The target is the uncharacterized N-acetyltransferase YjdG from Bacillus subtilis.

Target sequence: MVLLETNRLRLQTIDIPLLDAASKQDHQAIKELGYETNGEWPNSDFFEAIPYFREILVKNNGTKGFDSWIIVKKDNYEIVGGTGFLGDPDENGMIEIGFATNKSHRRKGYCVEAAQKLINWALSRETVSRITARCEHDNLGSQKTLEKLGFILNHKSAEYKHWIYVTK

Starting minibinder sequence: MRELLREIRRLGDLIHDVKERAERRGSISDEDLEELRRYARLYRERMLEAKGADPPPSVMYQLHQVLKSAKKVKEFVDEVEREFGVEVGVDLNF

In silico complex, binder last:
Amino acid sequence: MVLLETNRLRLQTIDIPLLDAASKQDHQAIKELGYETNGEWPNSDFFEAIPYFREILVKNNGTKGFDSWIIVKKDNYEIVGGTGFLGDPDENGMIEIGFATNKSHRRKGYCVEAAQKLINWALSRETVSRITARCEHDNLGSQKTLEKLGFILNHKSAEYKHWIYVTK
Amino acid sequence: MRELLREIRRLGDLIHDVKERAERRGSISDEDLEELRRYARLYRERMLEAKGADPPPSVMYQLHQVLKSAKKVKEFVDEVEREFGVEVGVDLNF
């Protein structure tokens, strides 16, 4: 397990027990694992991706940190959303970050705070050179978050705006 | 495998470009229709190749995203078929 903290948040890699609880949408199992939840996590995109994140952990025999992470409030372990990377760095050191805040936890700065901490962690790894992201064309919330984090629009595809992180 | 996934995404974008051109013109030319058929056949071929592979952890999420996007690519083709009364003739269910 890899663990990061901000002033008010705890970010941690999601292990197989938590992935399995999430894949069953078993909120009681999530609570028995020590988290507070209002039932909004996992969101539909993460839920669909769970089999792939599970296989990453299996193939890697654990986490290298380039997989799924949960965002919780430090004081009560309430789940506010998720973040993470979409696989190990490639041979050029490229990785892609993803994030989502629970609907009821939006507009409190949680996403930017968590993603900034995770970006800084990733860039400290010798295997990471560049970080990318994507958002759907109509997702203004994600676009604003990416701009606040320091991403610049790189190109557009049919489904997505594609962003690249500019280190300062 | 990474190049295979990049090619799939490019073919999906090319399919979308043909759809966008046809909608702007209000018609699809024989040349554009044959281009669409060619892109759809290649898209299917590459998608089947990707599904049959054993991807490493560095590309597994990209494979998931490509499989998810296939529904949208199918929609692009289906919309062209409906709007212009043509047949592409490629199975894009994966």

None of these binders has been made or tested, so every structure and binding effect described here is a prediction.

What happens with leucine in place of Met60 and isoleucine in place of Tyr61, both in the binder's third helix? The predicted effect is strongly positive, and this design becomes the current lead. The starting binder has no reliable placement on the target, whereas Leu60 now rests against target Glu55 and Ile56, and Ile61 nestles among target Tyr52, Phe53, Ile56 and Leu86. A compact nonpolar side chain plausibly suits that hydrophobic patch better than tyrosine does, though this comparison cannot divide the credit between the mutations.

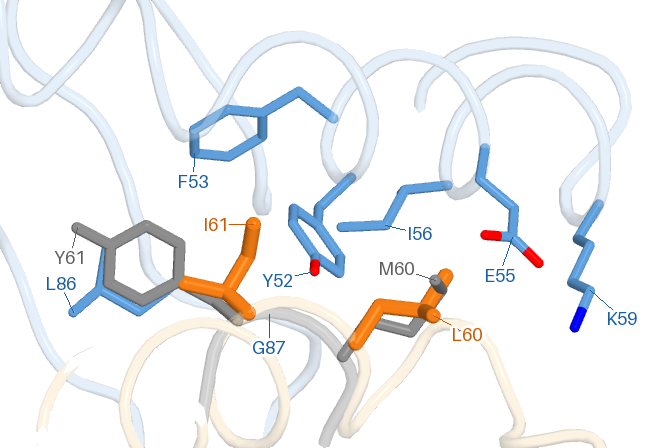
Leucine and isoleucine in place of Met60 and Tyr61, with old side chains gray, new ones orange, and target residues, including Tyr52, Phe53, Glu55, Ile56 and Leu86, blue. Only one of the repeated predictions is pictured each time, with dashes for its possible hydrogen bonds; the text counts only contacts that most of the models share.

How does the current lead respond to leucine in place of Ile8, in the first helix, and valine in place of Pro57, in a loop? This design is predicted to bind worse. Neither residue at position 8 consistently meets the target. Pro57 lies against target Ile56, Lys59 and Asn60, while valine misses Asn60, and the binder's Arg2 and Arg6 lose polar links to target Asp88 and Asp90. Proline's rigidity may help shape the loop, but either mutation could be responsible.

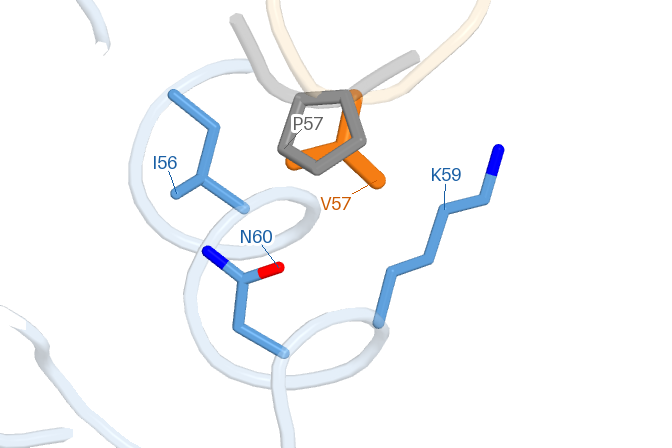
Valine in place of Pro57, beside target Ile56, Lys59 and Asn60.

What about methionine back in place of Leu60, with Ile61 retained? The mutation is predicted to impair binding, so leucine stays. Methionine still touches target Glu55 and Ile56 and also reaches Lys59, so local packing does not explain the result. A hydrogen bond lost elsewhere, from binder Gln65 to target Arg134, may contribute.

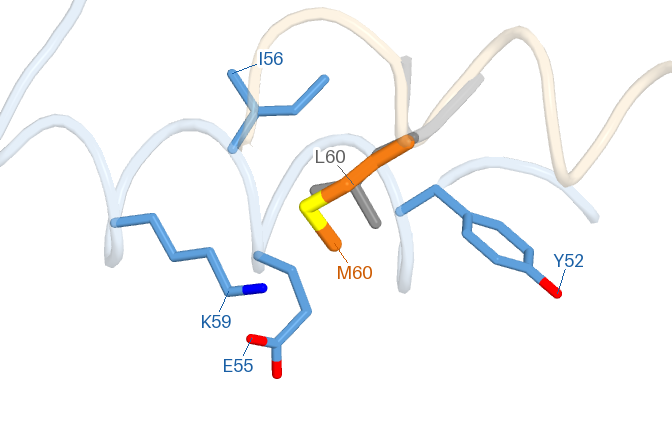
Methionine in place of Leu60, near target Tyr52, Glu55, Ile56 and Lys59.

Farther along the third helix, what does tryptophan in place of Phe76 do? By the model, this design is more likely to bind, and it becomes the current lead. Phenylalanine meets only Ala158 of the target, while tryptophan covers Glu159 too. Its larger ring probably buries more of this target loop.

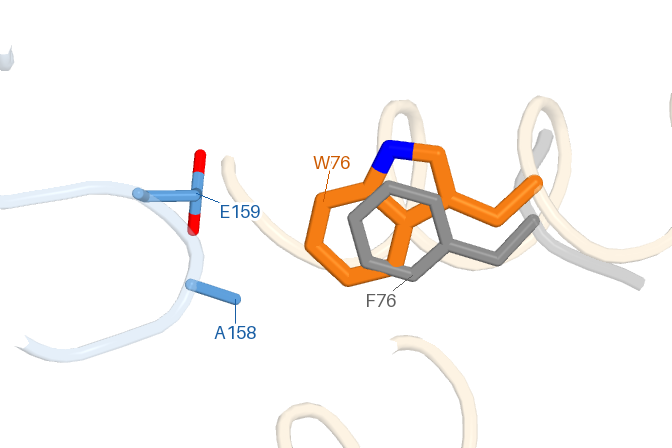
Tryptophan in place of Phe76, with target Ala158 and Glu159.

What follows from lysine in place of Gln62 together with phenylalanine in place of His64, in the same helix? Predicted binding is about the same, and neither mutation is kept. Lysine preserves glutamine's hydrogen bond to the backbone of target Leu86. Phenylalanine sits against target Glu48, Ala49 and Tyr52 just as histidine does, suggesting that either flat ring can fill this space.

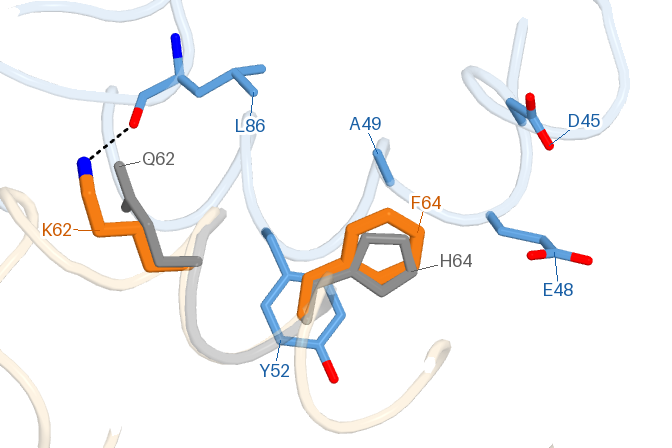
Lysine and phenylalanine in place of Gln62 and His64, with target Glu48, Ala49, Tyr52 and Leu86.

And lysine in place of Gln62 on its own? The predicted effect is roughly neutral, leaving the current lead unchanged. Here the hydrogen bond to target Leu86 gives way to a salt bridge with target Glu96. The new positive charge also lies near target Arg134, so attraction and repulsion may cancel.

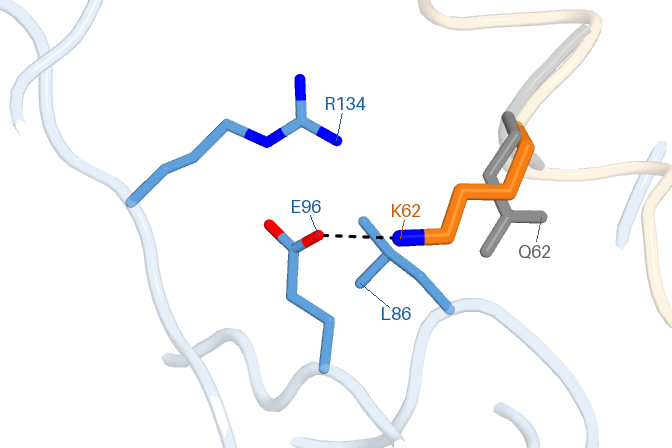
Lysine in place of Gln62, near target Leu86, Glu96 and Arg134.

How does a design with glutamate in place of Ser69, also in the third helix, compare? It is predicted to bind worse and is set aside. Serine hydrogen-bonds to target Glu159. Glutamate instead forms a salt bridge with target Arg134, but brings its negative charge close to Glu159. The lost bond and the repulsion seem to outweigh the new attraction.

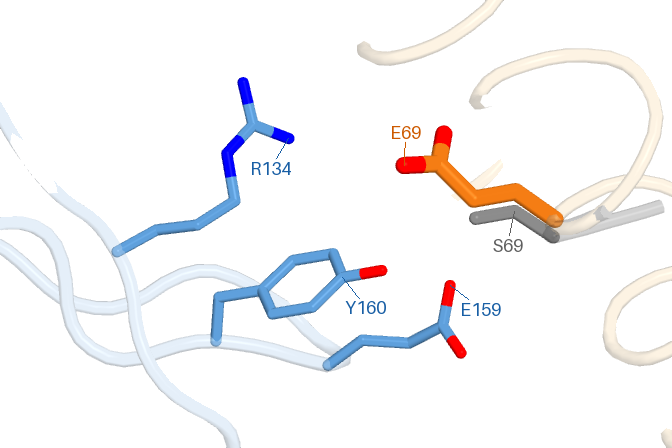
Glutamate in place of Ser69, among target Arg134, Glu159 and Tyr160.

One helical turn earlier, what comes of methionine in place of Gln65? This mutation is predicted to improve binding and joins the current lead. Glutamine only grazes target Leu86 and Arg134, whereas methionine settles against both. Its flexible nonpolar chain probably suits the leucine and the hydrocarbon stem of the arginine. Binder Ser58 also gains a hydrogen bond with target Asp88, backbone to backbone.

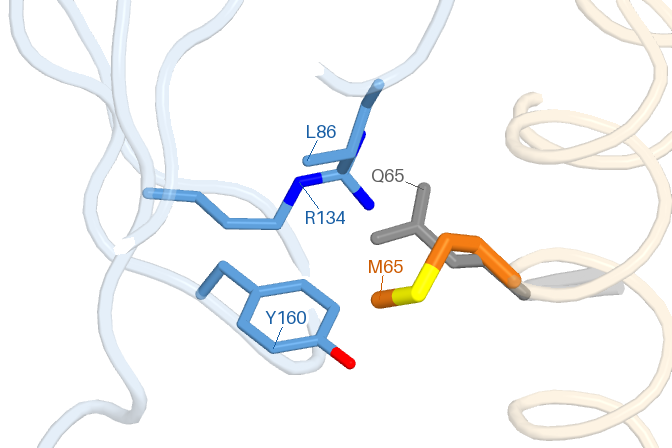
Methionine in place of Gln65, with target Leu86, Arg134 and Tyr160.

With Met65 and Trp76 now in the binder, what is the effect of methionine in place of Leu60? Predicted binding hardly changes, and leucine is retained. Methionine again adds target Lys59 to the contacts with Glu55 and Ile56. The binder's Ser58 loses its backbone bond, while its Arg2 gains a salt bridge to target Glu91 and its Gln62 gains hydrogen bonds to target Glu96 and Arg134. Leucine's earlier advantage appears to depend on the surrounding interface.

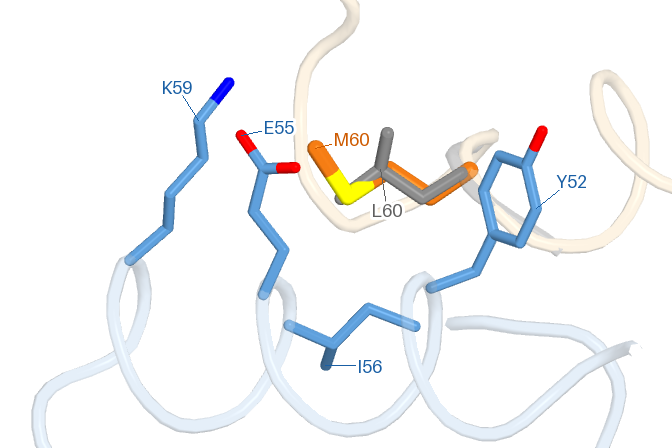
Methionine in place of Leu60, beside target Tyr52, Glu55, Ile56 and Lys59.

How does lysine in place of Gln62 fare in this newer setting? The design is about as likely to bind, by the model, so glutamine remains. Lysine again trades the hydrogen bond to target Leu86 for a salt bridge with target Glu96, close to the like charge of Arg134. An added salt bridge need not bring a net gain.

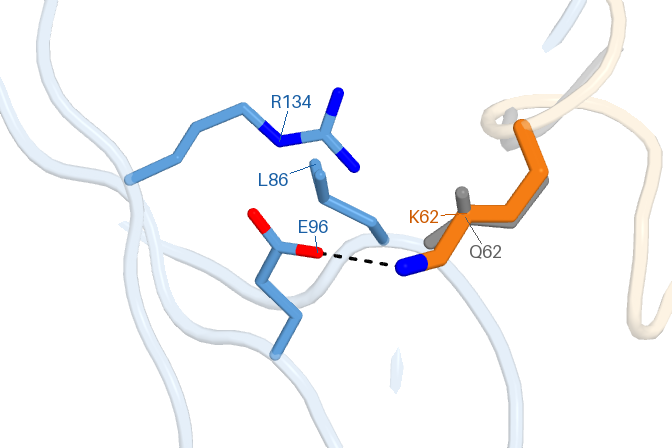
Lysine in place of Gln62, with target Leu86, Glu96 and Arg134.

What if the binder carries alanine in place of Ser69? The predicted effect is negative, and serine stays. Without a hydroxyl, alanine cannot make serine's hydrogen bond to target Glu159 and merely brushes that residue. Since alanine adds neither charge nor bulk, the result suggests that the bond itself is useful.

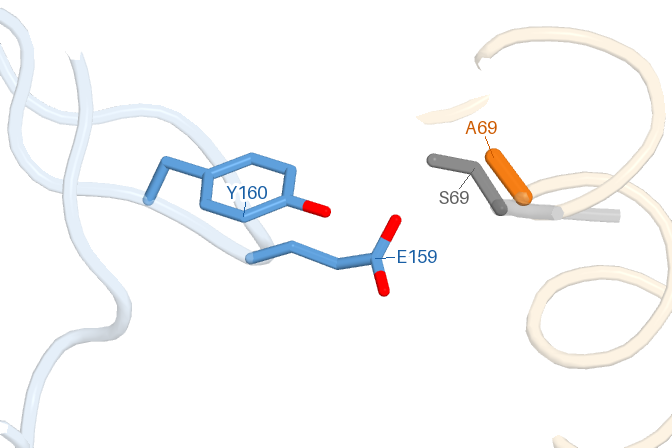
Alanine in place of Ser69, near target Glu159 and Tyr160.

What results from arginine in place of His64 combined with phenylalanine in place of Trp76? This design is predicted to bind far worse and is dropped. Arginine keeps histidine's contacts with target Glu48, Ala49 and Tyr52, adding a salt bridge to Glu48 and a hydrogen bond to the backbone of target Asp45. Phenylalanine, however, loses tryptophan's hold on target Ala158 and Glu159. That fits the earlier preference for tryptophan, but arginine's share in the outcome is unknown.

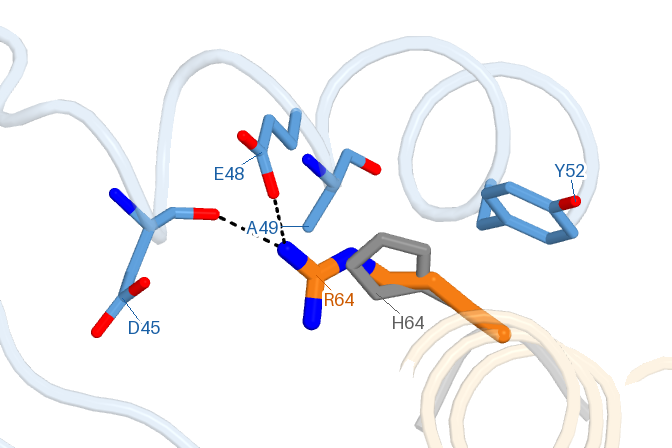
Arginine in place of His64, with target Asp45, Glu48, Ala49 and Tyr52.

How do leucine in place of Pro57 and asparagine in place of Ser69 act together? They are predicted to impair binding severely, so the current lead stands. Leucine, like valine, touches target Ile56 and Lys59 but misses Asn60, and binder Asp54 and Pro55 lose their salt bridge and backbone hydrogen bond to Lys59. Asparagine only skims target Glu159, without serine's hydrogen bond. Both a disturbed loop and the missing bond may contribute.

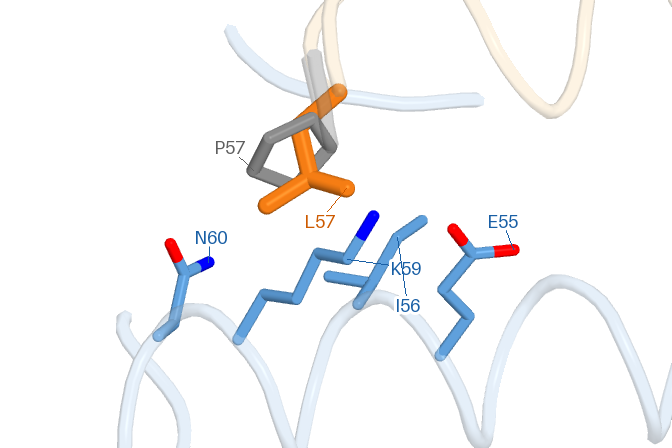
Leucine in place of Pro57, beside target Glu55, Ile56, Lys59 and Asn60.

In the first helix, what does leucine in place of His16 bring? By the model, the design is less likely to bind, and histidine is kept. Both side chains lean on target Ala158, so the direct contacts offer no clear explanation. Elsewhere, binder Ser58 loses its backbone bond to target Asp88, while binder Gln62 gains a hydrogen bond to target Arg134.

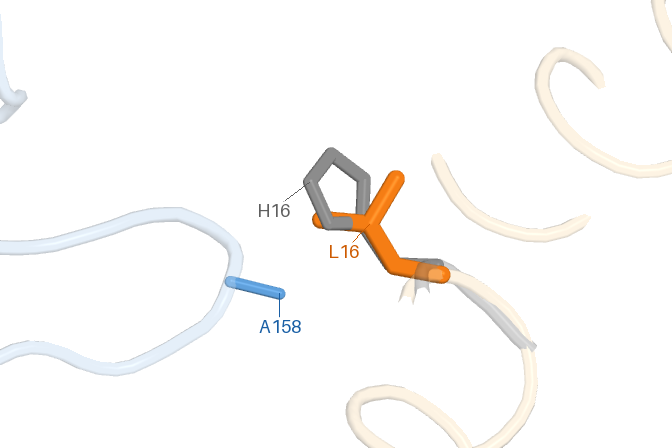
Leucine in place of His16, next to target Ala158.

What happens with phenylalanine in place of Lys68, in the third helix? The predicted effect is strongly negative, and the mutation is not kept. Lysine forms a salt bridge with target Asp45, whereas phenylalanine finds no lasting partner. This acidic part of the target probably rewards a positive charge and offers little to a nonpolar ring.

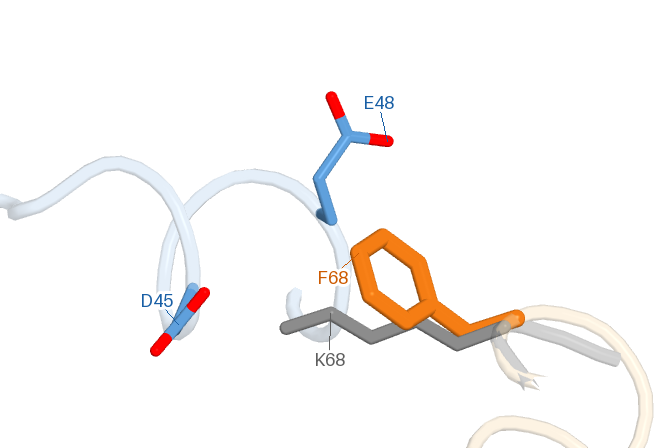
Phenylalanine in place of Lys68, with target Asp45 and Glu48.

The best design overall is therefore the current lead, which differs from the start by Leu60, Ile61, Met65 and Trp76. It is predicted to bind far better than the starting binder, and its interface is modelled with confidence.

Final sequence: MRELLREIRRLGDLIHDVKERAERRGSISDEDLEELRRYARLYRERMLEAKGADPPPSVLIQLHMVLKSAKKVKEWVDEVEREFGVEVGVDLNF

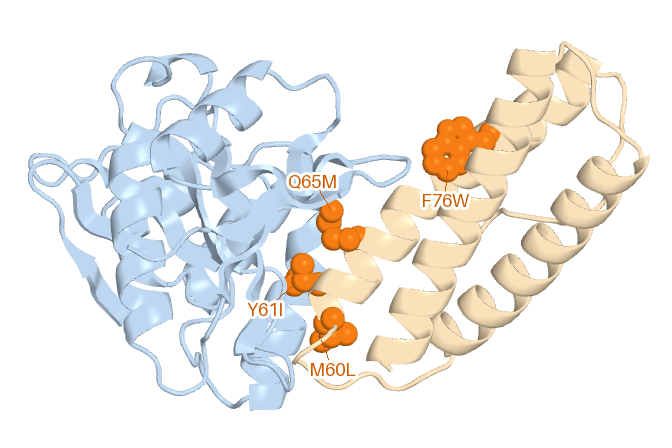
The whole final complex, with the target pale blue, the binder pale orange, and side chains that differ from the start as orange spheres.

Against YjdG, the predictions favor a binder whose third helix supplies most of the packing. Isoleucine at 61 fits among target Tyr52, Phe53, Ile56 and Leu86, with leucine at 60 alongside, matching or beating methionine depending on context. Position 65 benefits from a flexible nonpolar chain against target Leu86 and Arg134, and position 76 from a large aromatic ring over target Ala158 and Glu159.

Around that packing, the predictions favor lysine at 68 for target Asp45, serine at 69 for target Glu159, and histidine at 16 against target Ala158. Proline at 57 also looks worth keeping, although it is only ever replaced alongside another mutation. Position 62 accepts glutamine or lysine, and position 64 appears to accept either histidine or phenylalanine. The changes to avoid, by the model, are trading the charge at 68 for a nonpolar ring, removing the hydroxyl or adding a negative charge at 69, shrinking the ring at 76, and putting leucine at 16.